Student: The target is a phasin protein from Hyphomicrobiales.

Target sequence: MNTPARPPITETLSPLERELLGYVETLMNTLQSGTAQFEALEKRSTDMIERRQAALEGSLKSLIASQATFMNAWLASGNHSSDTASTELAEAFALLEQADAMLETVAPQM

Starting minibinder: PSQEEIVRELERIARGDVDAADVAEMNRLFLEFVAGMNPDSIADVREANRLGKLVLELAARVKRRQ

Predicted structure:
Amino acid sequence: MNTPARPPITETLSPLERELLGYVETLMNTLQSGTAQFEALEKRSTDMIERRQAALEGSLKSLIASQATFMNAWLASGNHSSDTASTELAEAFALLEQADAMLETVAPQM
Amino acid sequence: PSQEEIVRELERIARGDVDAADVAEMNRLFLEFVAGMNPDSIADVREANRLGKLVLELAARVKRRQ
């Protein structure tokens, strides 16, 4: 004696009911896909804004650090040896290069 | 003074025969530019970096002559 497998719910339905269930499934899949796409776009937009702000902040911090290094070498310590002053100025230039590098990670074409 | 006036004054001093007093004045003007700029503007941050390099390059030039 064969025990029949329990039929899927769609097999006990009229042709019209099957069509309506297929339509509902399509709508649900479409909505789910659209929601996923919206969430991905929102995350991408948020990530871009955060990256831009971090780069601008980092660039300005490096610029300010360069300025502080320069002032220490130049204005506050006039009796430093030329070797010490040259080292501090080289560090200040390196911080400016870092500031430019950070800015260029997010700067668009002109 | 406007941001444009600050830049023009910095560039005017830079074109002359720069000495240590001029470097100090350029640094003061640079800090004034930074204080008045828009920190959320890529263009303003780029200009600040350019002006900072100008001041530092002139300071290095003056130091080499001492």

All structures and outcomes here are computed predictions, with no experiment behind them.

Sort the binder mutant Asn49 to Tyr plus Leu56 to Ile: stronger, weaker or unchanged?

Tutor: Predicted to be far weaker. In the starting baseline, Asn49 hydrogen-bonds to the target's Ser59 and Asp100, while Leu56 nestles among its Phe70, Ala92, Phe93 and Leu96. The mutant has no reliable bound structure. A bulky tyrosine or a differently branched isoleucine could spoil the fit, but their effects can't be separated.

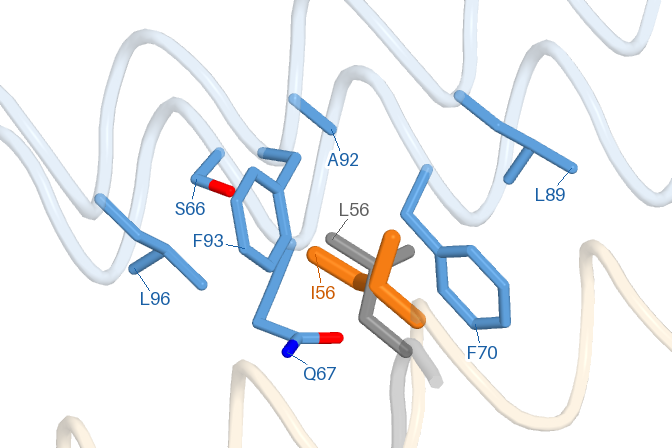
Leu56 to Ile, with the old side chain gray, the new one orange, and target residues including Phe70 and Phe93 blue. Here and below, any dashes link polar atoms that lie close in one sampled model; some don't hold up in repeat predictions, and the text doesn't count them.

Student: If the baseline acquires Ile42 to Glu and Ala60 to Glu, which way does binding move?

Tutor: Sharply downward, the prediction says. Ile42 rests against the target's Arg52, Leu56, Ala107 and Pro108, and Ala60 grazes its Leu89 and Phe93. No convincing complex emerges, perhaps because both changes bring charge to largely greasy surfaces.

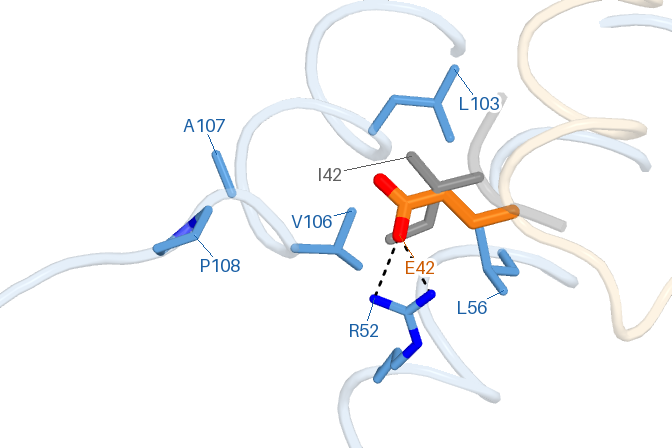
Ile42 to Glu, near target Arg52, Leu56 and Pro108.

Student: Does Asn27 to Leu improve binding, or is it a liability?

Tutor: It's a major predicted liability. Asn27 hydrogen-bonds to the target's Gln67 and leans on its Phe70. Leucine is similar in size but cannot make that bond, which may be why the binder's placement becomes uncertain.

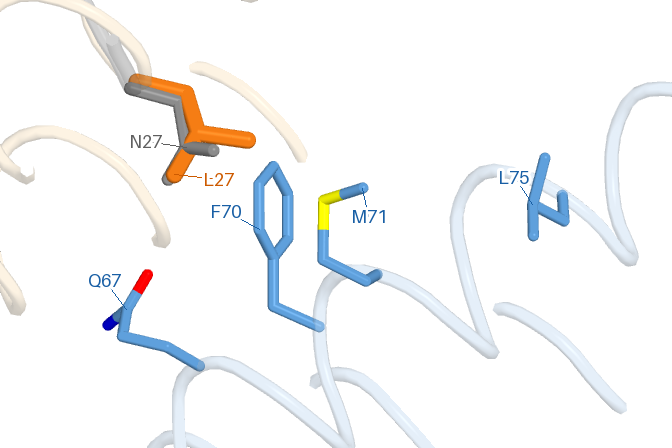
Asn27 to Leu, near target Gln67 and Phe70.

Student: Does Arg46 to Trp make the association less stable?

Tutor: Yes, the modelled association is much less stable. Arginine lies against the target's Leu103 and forms a salt bridge with its Glu104. A rigid, uncharged ring probably cannot fill both roles, though there is no trustworthy mutant structure to inspect.

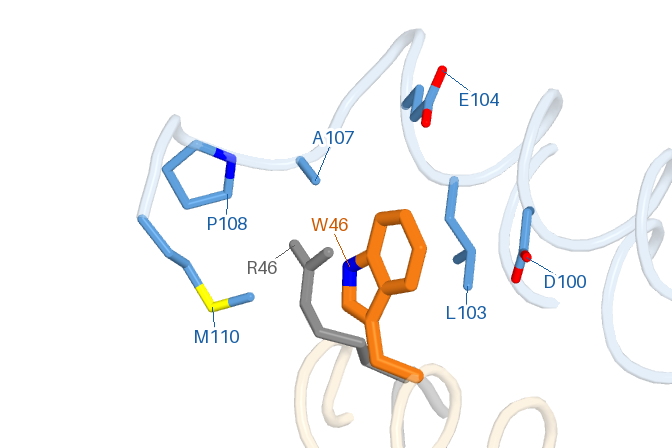
Arg46 to Trp, near target Leu103 and Glu104.

Student: Briefly: Ala24 to Glu and binding?

Tutor: Predicted to improve it, so this becomes the baseline. Alanine has no consistent contact, whereas glutamate reaches the target's Trp74, lying against it and forming a hydrogen bond. The ring's NH is a plausible partner for a carboxylate.

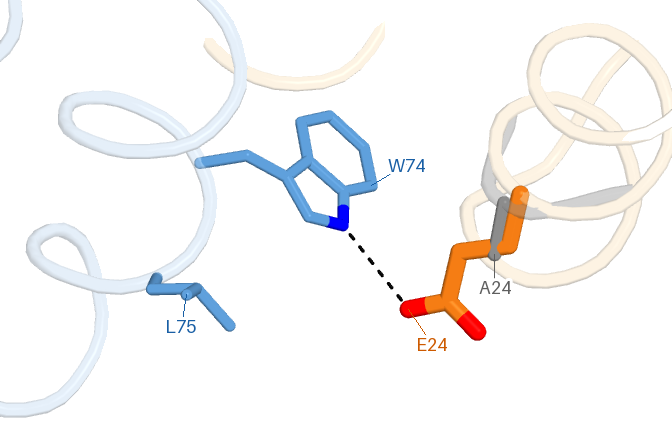
Ala24 to Glu, near target Trp74 and Leu75.

Student: Which bin for Gly52 to His: stronger, weaker or unchanged?

Tutor: Stronger, by prediction, and it joins the baseline. Glycine only brushes the target's Leu63 and Leu96. Histidine contacts both, plus target Ser66 and Gln67, and hydrogen-bonds to Ser66. Filling that space apparently outweighs two losses: binder Met37 leaves target Leu60, and binder Lys53 loses its salt bridge to target Asp100.

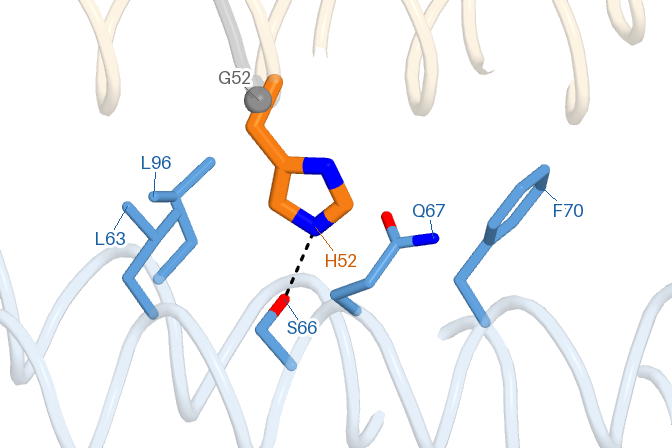
Gly52 to His, near target Leu63, Ser66, Gln67 and Leu96.

Student: Suppose the baseline takes Ala59 to Gly. Where does binding go?

Tutor: Probably nowhere; the prediction stays flat, and alanine remains. Its contacts with the target's Phe70 and Trp74 fade, and binder Asn27 loses its partners. Possibly in compensation, binder Met37 regains target Leu60, and binder His52 hydrogen-bonds to the backbone of target Gln67.

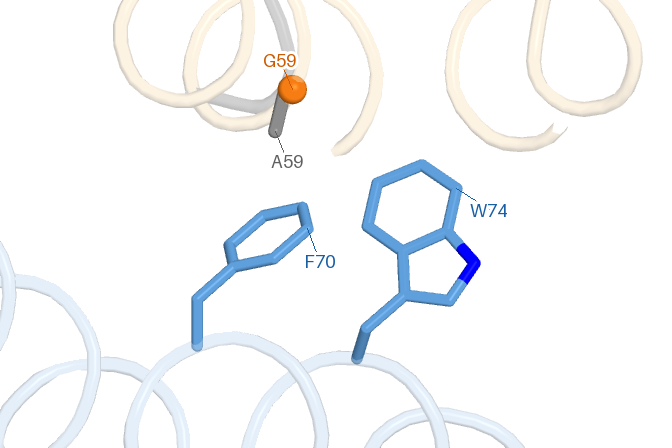
Ala59 to Gly, near target Phe70 and Trp74.

Student: Is Ile42 to Glu alone a help or a liability?

Tutor: A liability for predicted binding. In this baseline, isoleucine touches the target's Arg52, Leu103 and Val106. Glutamate holds no lasting contact, and the binder sits differently. That suggests this spot needs a hydrophobic side chain, despite the nearby arginine.

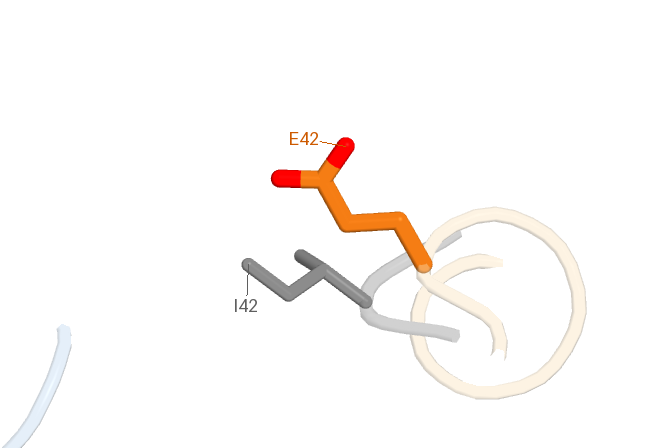
Ile42 to Glu, with the old binder overlaid on the new pose and no target residue close enough to draw.

Student: Does Leu56 to Val destabilize the complex?

Tutor: No, computed stability is about the same, and the baseline keeps leucine. Valine still meets the target's Phe70, Ala92 and Phe93, trading its Leu96 for Leu89 while other contacts shift. This patch seems to tolerate a smaller hydrophobic residue.

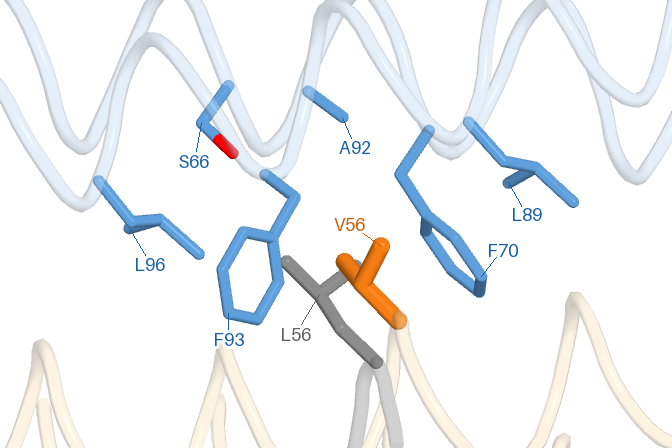
Leu56 to Val, near target Phe70, Leu89, Phe93 and Leu96.

Student: In short, what do Pro39 to Ala and Lys63 to Ile do together?

Tutor: They improve predicted binding, and both enter the baseline. Loop position 39 only skims the target's Leu56 and Leu60 either way. Ile63 keeps lysine's contact with target Trp74 and adds Ser77. Binder Gln66 also gains a hydrogen bond to that serine, and binder Val23 meets target Phe70. Better packing around position 63 is plausible, but neither change is isolated.

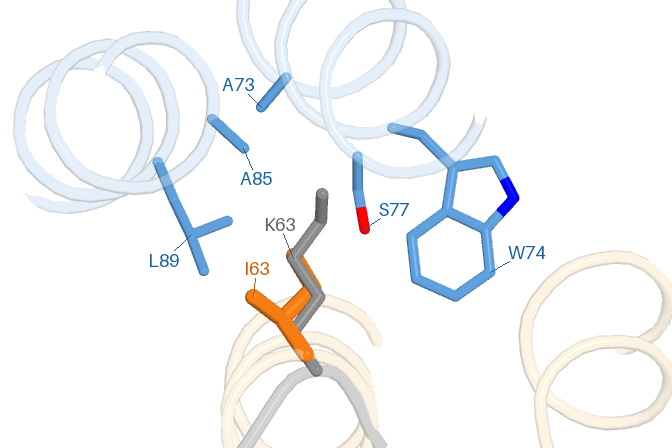
Lys63 to Ile, near target Trp74 and Ser77.

Student: Is Glu24 to Ser stronger, weaker or unchanged?

Tutor: Essentially unchanged in the predictions, so glutamate stays. Serine gives up the packing against target Trp74 but preserves the hydrogen bond, suggesting that the bond matters more than length or charge.

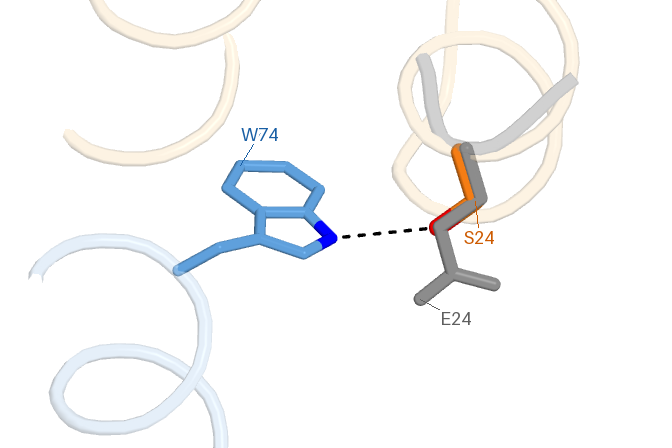
Glu24 to Ser, beside target Trp74.

Student: Given Asp40 to Thr, which direction would binding move?

Tutor: It's expected to hold level, and aspartate stays. This loop residue hydrogen-bonds to the target's Arg52 through its backbone in both versions, which would explain why the swap matters little.

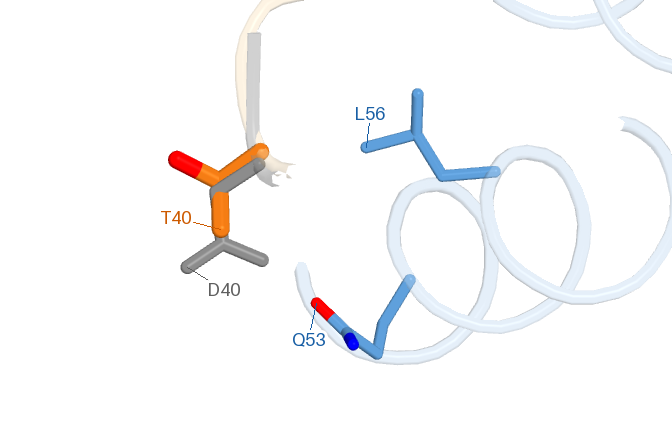
Asp40 to Thr, near target Gln53 and Leu56.

Student: Does Ala48 to Thr help binding or hurt it?

Tutor: Neither; it's predicted to be neutral and isn't kept. Threonine settles against the target's Leu63, which alanine hardly reaches. The contacts don't explain why that brings no benefit.

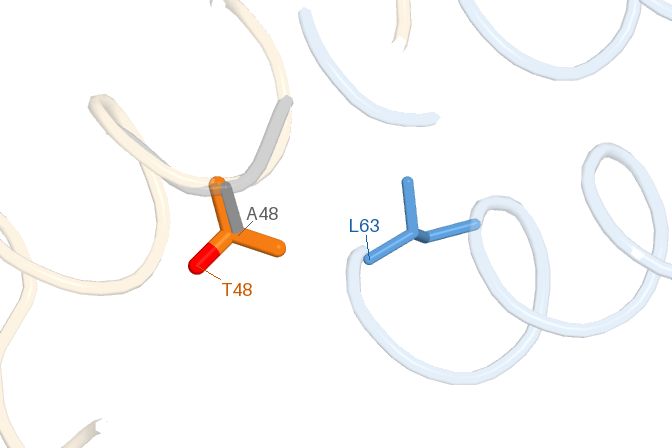
Ala48 to Thr, beside target Leu63.

Student: Is the association less stable with Ala59 to Lys?

Tutor: Yes, as modelled. Lysine retains alanine's contacts with the target's Phe70 and Trp74 and adds Leu89. However, binder Val62 and Ile63 lose Trp74, and binder Gln66 loses its bond to target Ser77. A long, charged side chain seems to displace its neighbours here.

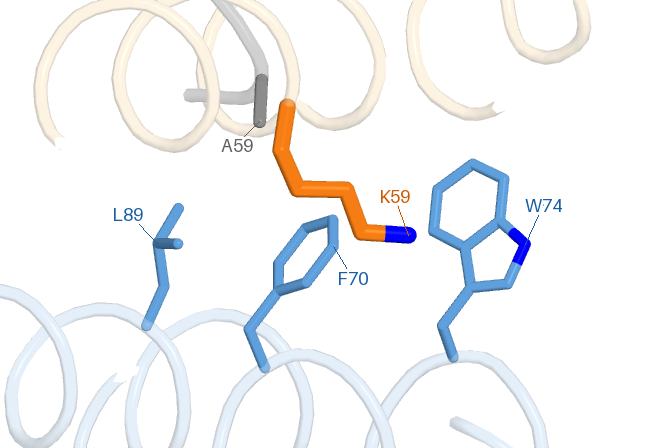
Ala59 to Lys, near target Phe70, Trp74 and Leu89.

Student: Briefly: Ile42 to Val with Asn49 to Glu?

Tutor: They greatly impair predicted binding. Ile42 lies in a patch including the target's Leu56, Leu103 and Val106, while Asn49 touches its Leu96 and hydrogen-bonds to its Asp100. Neither replacement maintains contact, and the binder shifts position. Glutamate may repel Asp100 and valine may be too short, but either could be responsible.

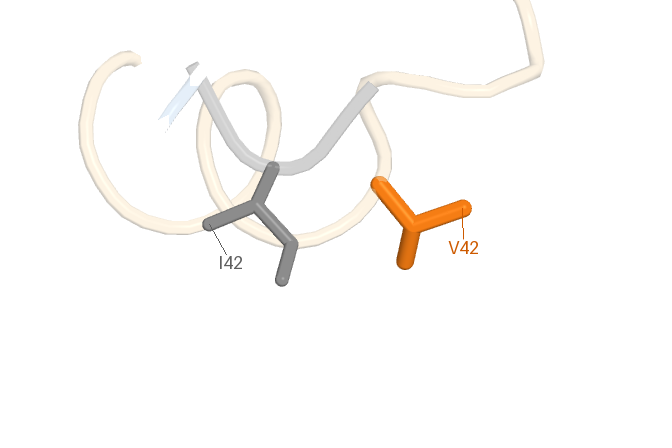
Ile42 to Val, with the old binder overlaid on the new pose and no target residue within drawing distance.

Student: How would you sort Val55 to Met plus Leu56 to Pro: stronger, weaker or unchanged?

Tutor: Far weaker, by prediction. Methionine keeps valine's contact with target Phe70, but proline retains only target Phe93, losing Phe70, Ala92 and Leu96. Proline also tends to disrupt helices, making it the likelier cause, though the pair leaves that unproven.

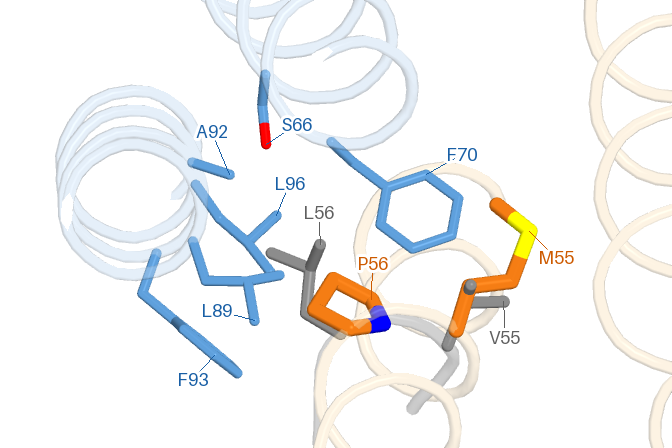
Val55 to Met and Leu56 to Pro, near target Phe70, Phe93 and Leu96.

Student: Which design ranks best overall?

Tutor: The one carrying Ala24 to Glu, Pro39 to Ala, Gly52 to His and Lys63 to Ile. It is predicted to bind far better than the start, with a confidently modelled interface.

Its sequence: PSQEEIVRELERIARGDVDAADVEEMNRLFLEFVAGMNADSIADVREANRLHKLVLELAARVIRRQ

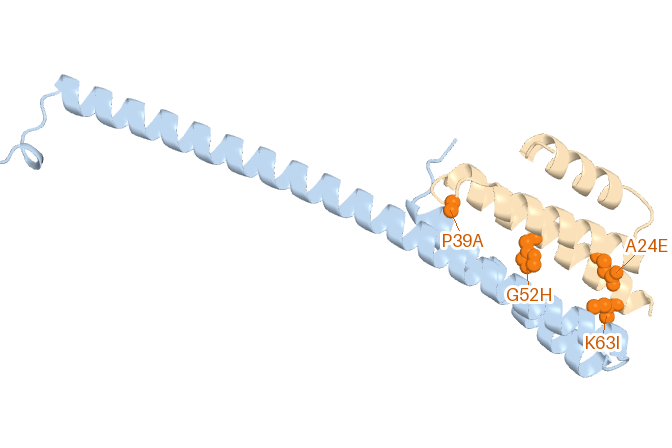
The final complex, with the target pale blue, the binder pale orange and the changed side chains as orange spheres.

Student: What does this target want from a binder?

Tutor: The predictions favor hydrophobic packing along its helices, with well-placed polar partners. Binder Ile42 covers the patch around target Leu103, and leucine or valine at binder position 56 fits against target Phe70 and Phe93. Histidine at binder position 52 fills the space by target Ser66, while glutamate or serine at 24 hydrogen-bonds to target Trp74. Binder Ile63 also meets that ring and is favored together with Ala39.

They also favor keeping binder Asn27 for target Gln67, Arg46 for target Glu104 and, less certainly, Asn49 for target Asp100. Binder position 59 does best small, while 40 and 48 tolerate threonine. The changes to avoid are glutamate at 42, lysine at 59, leucine at 27, tryptophan at 46 and probably proline within the helix at 56.